# A minibinder at the surface of a polyketide cyclase

The target is a bacterial polyketide cyclase.

Target sequence: MAEYRLLTIWRIEAPLEEVYAAIRDSLRWPEWWPGVRNVEQVAPGDTDGINSVWRYSWQGPLPYRVAFEVCATRIEKLVAIEGTARGDLEGIGRWHFSRQDAVSVISCEWHVRSTRWWMNLIAPLARPMFIRNHALVMAQGGEGLARRLGALLVGQEHIDLMAATVPRAAKV

Starting binder sequence: DEKLSDEEYERRTEIADDIMIAVKKKMKKKKDDGGGDDDDIDDFKQLLQILKILKIYLKKLHQ

Here is the predicted structure of the unmutated complex.
């Protein structure tokens, strides 16, 4: 199965509480995040939201949709949200939140594999195209969140954590 | 961000074309057998669309 480990960082001039609340409220993501087509709450989880289950449908610029459920496994207010995904994509998603002066820094790590047969069939050829598709969805998210909050998107980065960058071995 | 040599571009394009031919053959067989599952046909149509886009992307990586 094709595996992806992707990191996105959004830098938004907005209060950390507002950024965190917007990410925490996933039912409203389709209102500001174009690539997120539908969100449903499948299970409410416990009082802290741990074990809540959310079903997502999203689509980037490429002409296909993916659907998966995320079970929240870690929620630390204003610090981190983590969950496990099952469905068309399987793995782990991690949000981290911090503040640098007036800028909220949001990172999203997405470490998944596809369970879609045709994606796995062509992945050796299509991996860079799928990674770009993911990055475009995440860029839509950063721009959409900033607009929803009336804030400036100062910057964003999209990194393939599995890109082969083995340091050149120094000869001894 | 990968750059393709002439040989890699031709090899990958040929693989994509071979997959497209196989998919079209499977779609034709399912229609001729009269027992077509529309979900399978939709997946094959989607894969053909993605393969066309992939070939454009491969050309950009080559240039």
């Amino acid at each position: 199965m094709a595996e992806y480990r992707l990191l996105t960082i959004w830098r938004i001039e907005a209060p950390l509480e507002e950024v965190y609340a917007a990410i925490r409220d996933s039912l409203r993501w389709p209102e500001w995040w174009p690539g997120v087509r539908n969100v449903e709450q499948v299970a409410p989880g416990d009082t802290d939201g741990i074990n809540s289950v959310w079903r997502y449908s999203w689509q980037g610029p490429l002409p296909y949709r993916v659907a998966f459920e995320v079970c929240a496994t870690r929620i630390e207010k204003l610090v981190a949200i983590e969950g496990t995904a099952r469905g068309d994509l399987e793995g782990i998603g991690r949000w981290h939140f911090s503040r640098q002066d007036a800028v909220s820094v949001i990172s999203c790590e997405w470490h998944v594999r596809s369970t879609r047969w045709w994606m796995n069939l062509i992945a050796p050829l299509a991996r860079p195209m799928f990674i770009r598709n993911h990055a475009l969805v995440m860029a839509q998210g950063g721009e959409g969140l900033a607009r929803r909050l009336g804030a400036l998107l100062v910057g964003q980065e999209h990194i393939d954590l599995m890109a082969a960058t083995v340091p050149r071995a120094a000869k001894v | 961000d990968e750059k393709l040599s002439d040989e890699e571009y031709e090899r990958r394009t040929e693989i994509a074309d071979d997959i497209m031919i196989a998919v079209k053959k499977k779609m034709k067989k399912k229609k001729d057998d009269g027992g077509g599952d529309d979900d399978d046909i939709d997946d094959f149509k989607q894969l053909l669309q993605i393969l066309k886009i992939l070939k454009i992307y491969l050309k950009k990586l080559h240039q």

All structures and changes in binding described here are computed predictions, not measurements.

## The binder's helices along the target surface

The first candidate carries I53L in the binder's second helix, and its predicted affinity is maintained at about the level of the starting design. Isoleucine rests against target loop residues L62 and P63, whereas leucine reaches only P63. Binder I50 meanwhile gains contact with target I122, which may offset the loss. The starting design remains the current lead.

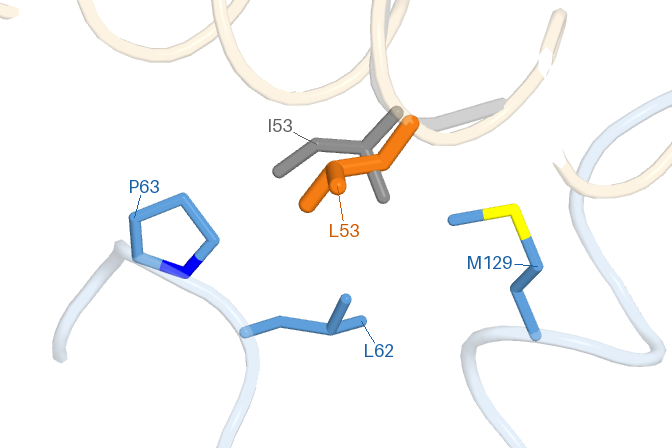
Binder I53L beside target L62, P63 and M129, with the old side chain gray, the new one orange and target residues blue. The close-ups each come from a single predicted structure, whose polar contacts are dashed; the text counts only contacts that most of the models share.

All told, the candidate with L47W, Q49L, I50K and L58F is predicted to bind far more weakly than the current lead. It has no reliable placement on the target, so only the old contacts offer clues. Binder L47 lies against target W117, W118 and I122, and I50 against target P63, Y64 and W118. Extra bulk or a buried charge could disturb this largely nonpolar patch.

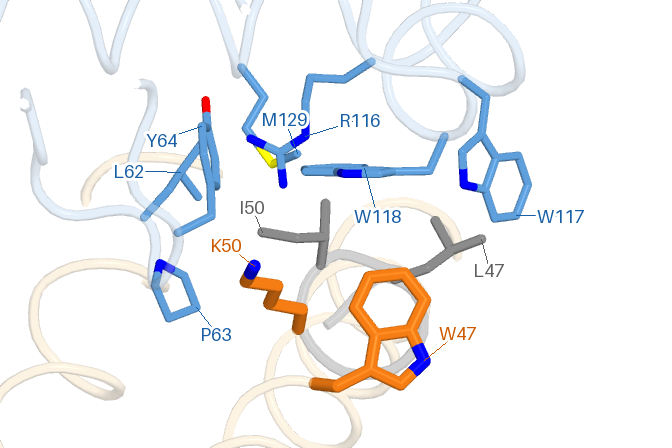
Binder I50K and L47W with target P63, Y64, W117 and W118.

The modelled complex with the I15W, F44I, L51W and L54R candidate holds together far less tightly than that of the current lead, and its geometry is uncertain. In the lead, binder I15 on the first helix meets target L125, while L54 sits among target L125, A126 and M129. Arginine seems ill suited to these nonpolar surroundings, although the tryptophans or the loss of F44 could also be responsible.

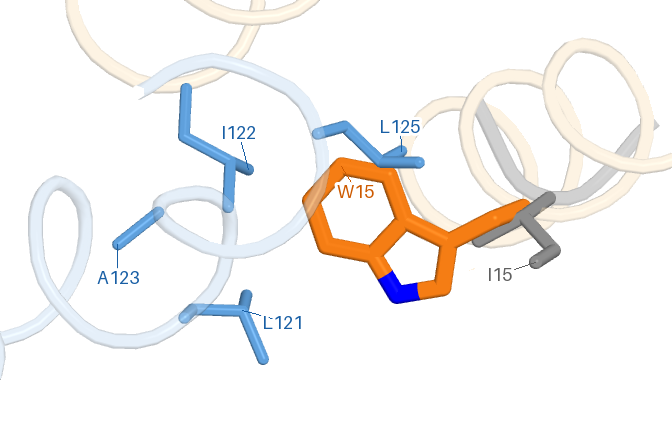
Binder I15W, overlaid on the earlier design's pose, near target L121, I122 and L125.

Carrying Y57M, the binder forms a predicted interaction that roughly matches that of the current lead. Tyrosine covers P128 and M129 on a target helix, and methionine retains only M129. A flexible nonpolar chain appears to be an adequate replacement for the ring, but the substitution is not kept.

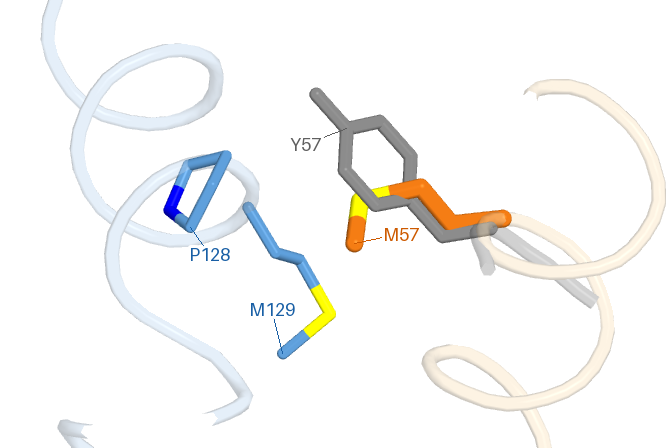
Binder Y57M next to target P128 and M129.

Following R12N, the complex shows essentially unchanged computed binding. Both side chains reach from the first helix to target L125, suggesting that this contact needs neither the length nor the charge of arginine. The current lead keeps R12.

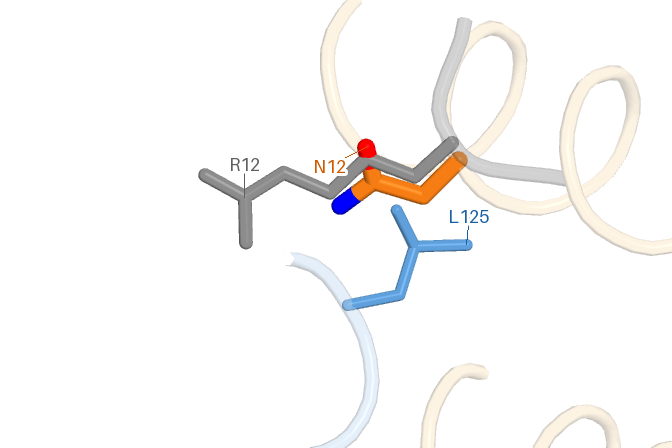
Binder R12N alongside target L125.

## Around the target's tryptophan pair

Predicted affinity after R12G, F44P, Q46E and L47N stands far below that of the current lead. No dependable bound arrangement emerges. Binder F44 and L47 originally lie against target W117, with L47 also covering W118 and I122. Proline can distort a helix and asparagine is a poor partner for nonpolar side chains, so either may undermine this packing.

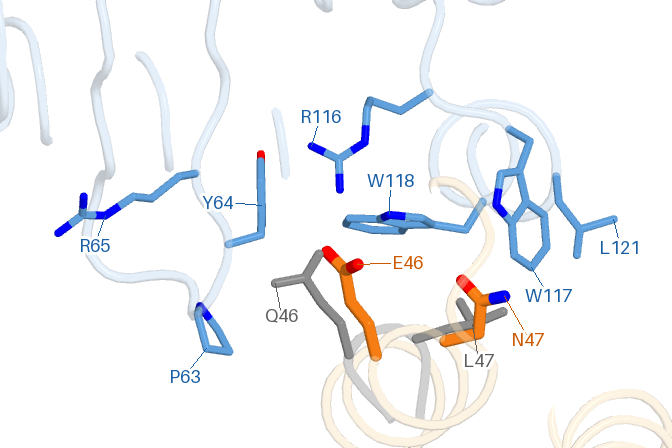
Binder Q46E and L47N, overlaid on the earlier design's pose, with target P63, R116, W117 and W118.

With A16S, I19L, Q46E and L54Y, expected affinity is maintained close to that of the current lead. Binder Q46 hydrogen-bonds to target R116 and the backbone of P63. Glutamate cannot donate the backbone bond, but forms a salt bridge with R116 and a hydrogen bond with target W118. Binder Y54 keeps target L125 and M129 while losing A126, and binder Y57 leaves target P128. Gains and losses may cancel, and none of these substitutions is carried forward.

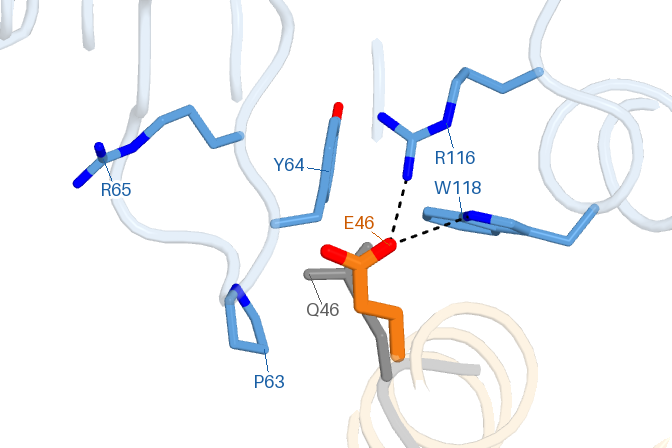
Binder Q46E among target P63, Y64, R116 and W118.

All told, the D43Q, F44M, L51I and I53N candidate binds far more weakly in the prediction. The contacts do little to explain this. Binder Q43 preserves the hydrogen bond to target W117 and adds contact with W118, M44 still meets W117, and N53 still meets target L62 and P63. Only a marginal contact between binder position 51 and target I122 disappears. Keeping the same neighbours does not guarantee the same predicted affinity.

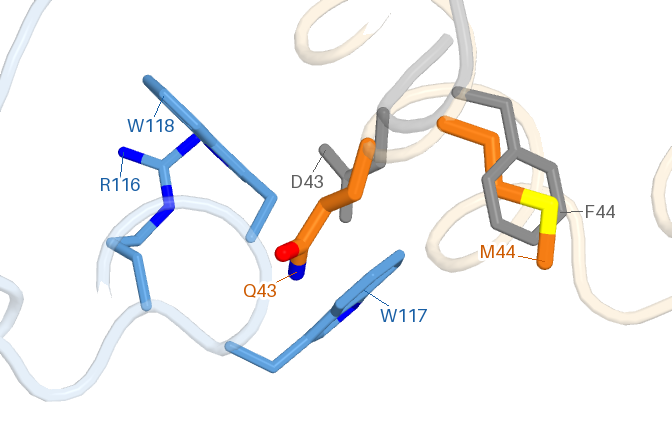
Binder D43Q and F44M beside target R116, W117 and W118.

The complex with the R12W, Q46A, I53F and Y57M candidate is predicted to be far less tight than that of the current lead. Its structure is unresolved, but alanine cannot make the side-chain hydrogen bonds that link binder Q46 to target P63 and R116. Since Y57M is tolerated alone, suspicion falls on that loss, the new aromatic rings or the combination.

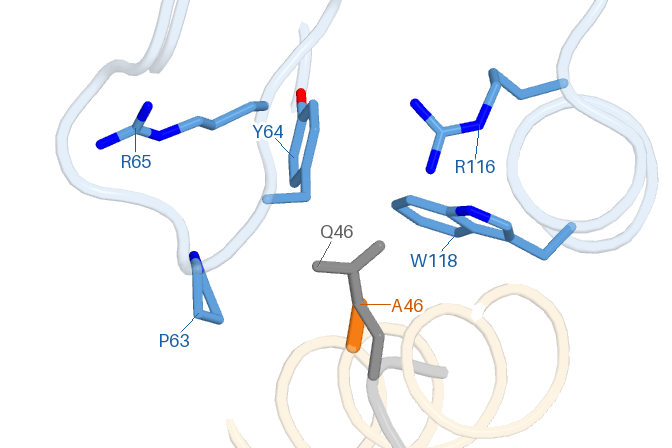
Binder Q46A with target P63, Y64, R116 and W118.

Carrying D43P, F44I, Q46F and Y57E, the binder forms a computed interaction far weaker than that of the current lead. It cannot be placed with confidence. The substitutions remove the binder side chains that hydrogen-bond to target W117, R116 and P63, put proline in a helix, and introduce a charge where tyrosine faced the nonpolar target residues P128 and M129. Any of these could contribute.

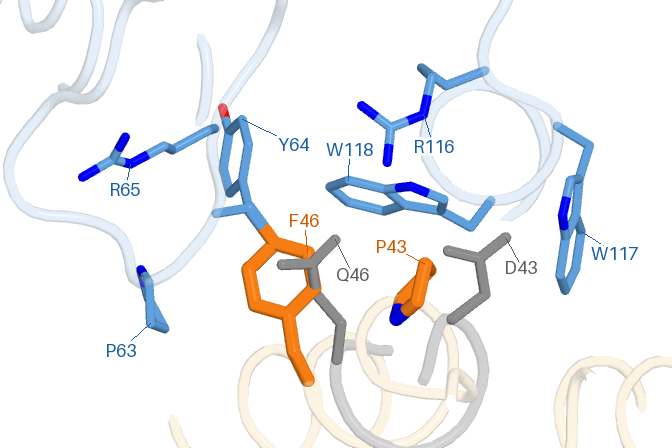
Binder Q46F and D43P near target P63, R116, W117 and W118.

## The target's L125 to R132 stretch and neighbouring surfaces

Following Y57F, the complex shows improved predicted binding. The ring stays against target P128 and M129 and now also contacts R132. Only a hydroxyl group has been removed, so this site plausibly prefers a ring without a polar tip. The neutral result with methionine suggests that shape matters as well as hydrophobicity. This candidate becomes the current lead.

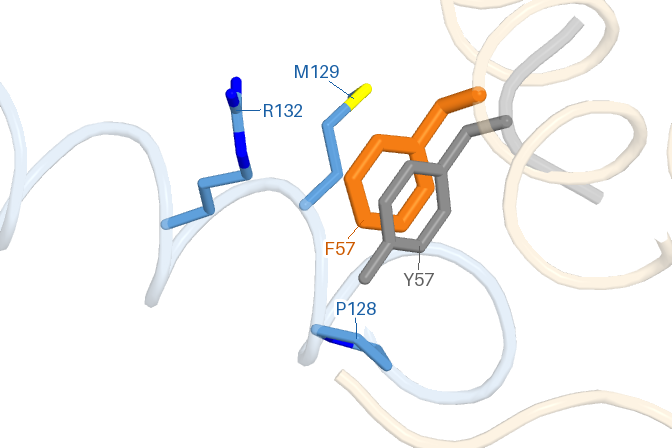
Binder Y57F beside target P128, M129 and R132.

Modelled affinity after L47V, Q49W, L51I and L54V stands far below that of the new lead, with no trustworthy binding geometry. Binder L47 normally reaches the target's W117 and W118, and L54 its L125, A126 and M129. Valine is shorter and less favorable in a helix, so it may fill these sites poorly. Tryptophan at binder position 49 could also crowd target P63.

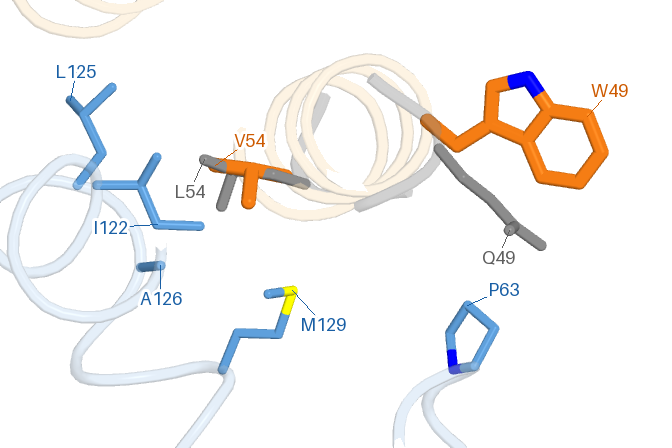
Binder L54V and Q49W with target P63, L125, A126 and M129.

Following R12E, F44P, I50L and L58H, predicted affinity decreases sharply relative to the current lead. New contacts do form: binder E12 makes a salt bridge with target R168, L50 adds target L62, and H58 hydrogen-bonds to the backbone of target L125. However, binder positions 43 and 44 both lose target W117, and Q46 loses its hydrogen bond to target R116. Proline may unsettle this end of the helix at a cost that the gains cannot repay.

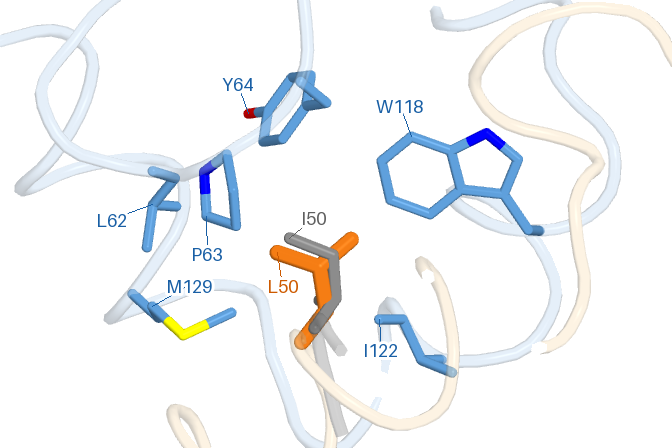
Binder I50L among target L62, P63, Y64 and W118.

All told, the F44A, Q46K, L51I and F57L candidate is expected to bind far more weakly than the current lead. Its position on the target is uncertain. It lacks the rings that meet target W117 at one end of the interface and P128 and M129 at the other, and lysine at binder position 46 may be repelled by target R116.

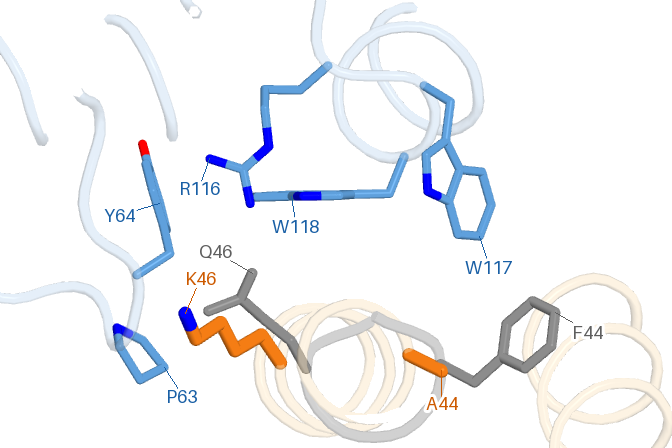
Binder Q46K and F44A near target R116, W117 and W118.

The complex with the I15A, I19R, F44N and I50V candidate is modelled as less tight than that of the current lead. Binder A15 and V50 keep their predecessors' partners, R19 reaches target L125, and D43 gains target W118. Binder N44, however, only grazes target W117, and Q46 loses a hydrogen bond that it makes to W118 in the current lead. Reduced aromatic packing is a plausible cause, though it is not isolated here.

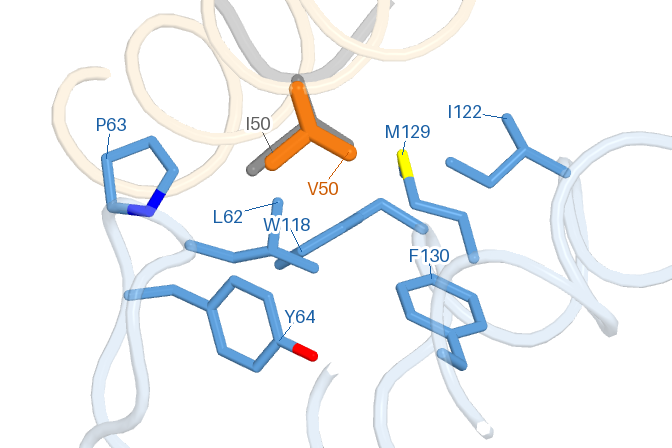
Binder I50V with target P63, Y64, W118 and I122.

Carrying I15L, D43R, L51I and L54F, the binder makes a far weaker predicted interaction than the current lead. No bound structure is well defined. Binder D43 ordinarily hydrogen-bonds to target W117, and arginine would bring a positive charge close to target R116. Bulk at position 54 is a less persuasive explanation, because an earlier candidate accommodates tyrosine there.

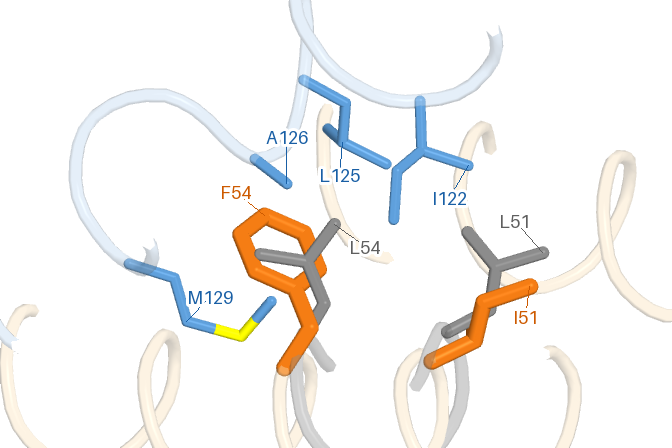
Binder L54F and L51I beside target I122, L125, A126 and M129.

## The second helix and the target's P63 loop

Following Q46T, I50V, I53H and L58F, the complex shows improved binding in the prediction. Binder T46 gives up glutamine's hydrogen bonds and its contact with target Y64, and simply rests on W118. Binder V50 keeps target P63, Y64 and W118, and H53 keeps target L62 and P63. Binder F58 settles against target L125, which leucine only brushed, and D43 gains contact with target W118.

Smaller side chains at 46 and 50 may let the helix seat more comfortably while F58 extends the nonpolar contact. No single substitution can take the credit, and I50V and L58F each also occur in an unsuccessful combination. All four join F57 in the current lead.

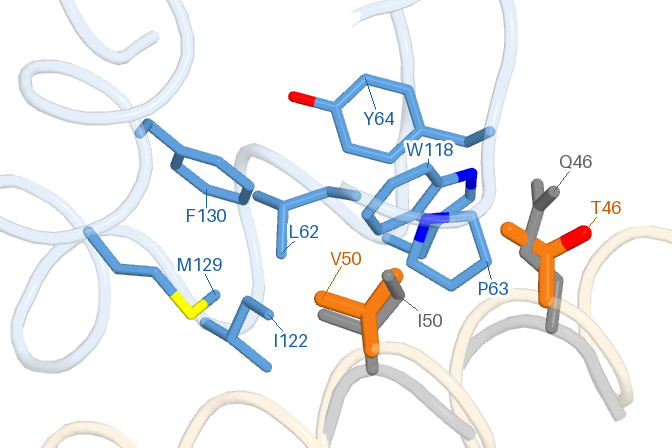
Binder I50V and Q46T among target L62, P63, Y64 and W118.

Computed affinity after D43L, Q49L, V50N and F57Q stands far below that of the current lead. The binder adopts a different pose. In the lead, its D43 forms a salt bridge with target R116 and a hydrogen bond with W117, whereas L43 lies among target P61, L62, M129 and R132. Binder N50 moves to target I122, and L49 and Q57 find no lasting partner. Rearranging the polar and nonpolar residues probably spoils the helix's match to its original site.

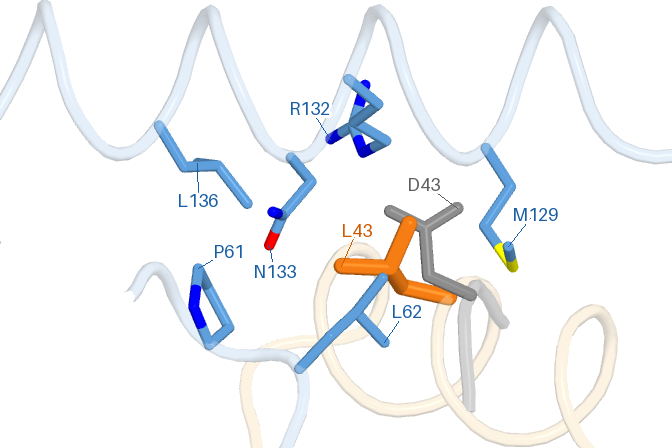
Binder D43L, with the old binder overlaid on the new pose, near target P61, L62, M129 and R132.

With T46P, H53I, L54I and F57Y, predicted affinity decreases greatly against the current lead. The contacts change too little to explain the drop. Binder P46 still meets target W118, I54 keeps leucine's partners, I53 adds target M129, V50 adds target I122, and Y57 loses target P128. Helix strain from proline and the return of the tyrosine hydroxyl are possible costs. The candidate is set aside.

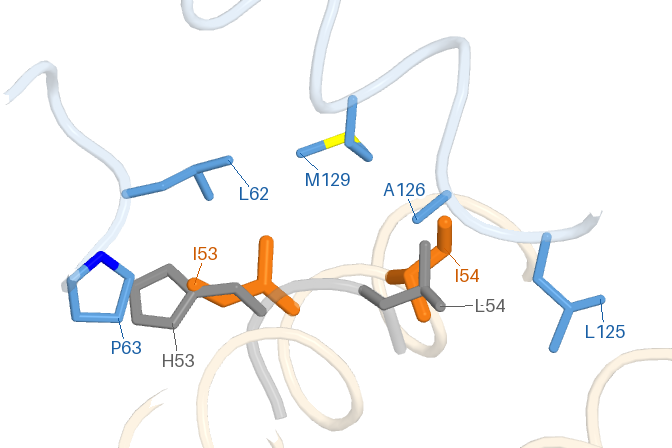
Binder L54I and H53I with target L62, P63, L125 and M129.

## The interface as a whole

The best design carries Q46T, I50V, I53H, Y57F and L58F. It is predicted to bind far more strongly than the starting design, through a confidently modelled interface.

Final binder sequence: DEKLSDEEYERRTEIADDIMIAVKKKMKKKKDDGGGDDDDIDDFKTLLQVLKHLKIFFKKLHQ

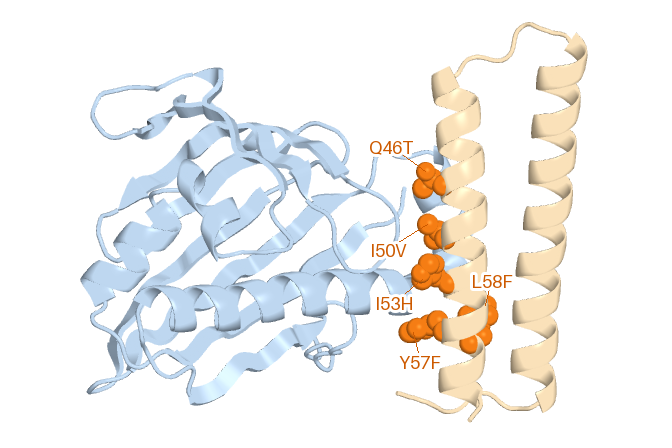
The whole final complex, with the target pale blue, the binder pale orange and side chains that differ from the start as orange spheres.

The predictions favor a largely nonpolar face on the binder's second helix, supported by first-helix residues R12 and I15 against target L125. At one end, they favor aspartate at 43 to pair with target R116 and W117, phenylalanine at 44 against W117, and leucine at 47 across target W117, W118 and I122. Every candidate that alters one of these three fares worse, although always with other substitutions present.

In the middle, the favored combination is a compact threonine at 46 on target W118, valine at 50 against target P63, Y64 and W118, and histidine at 53 beside target L62 and P63. Hydrogen bonds from position 46 are dispensable in this setting. At the far end, leucine at 54 and phenylalanines at 57 and 58 cover target L125, A126, P128 and M129. Only the benefit of F57 is shown by a single substitution.

The predictions argue against proline in the second helix, charged or strongly polar side chains at 47, 50 and 54, and positive charge near target R116, though these cautions all rest on combined substitutions. They favor preserving the packing around the target's tryptophans over trading it for new polar contacts at the edge of the site.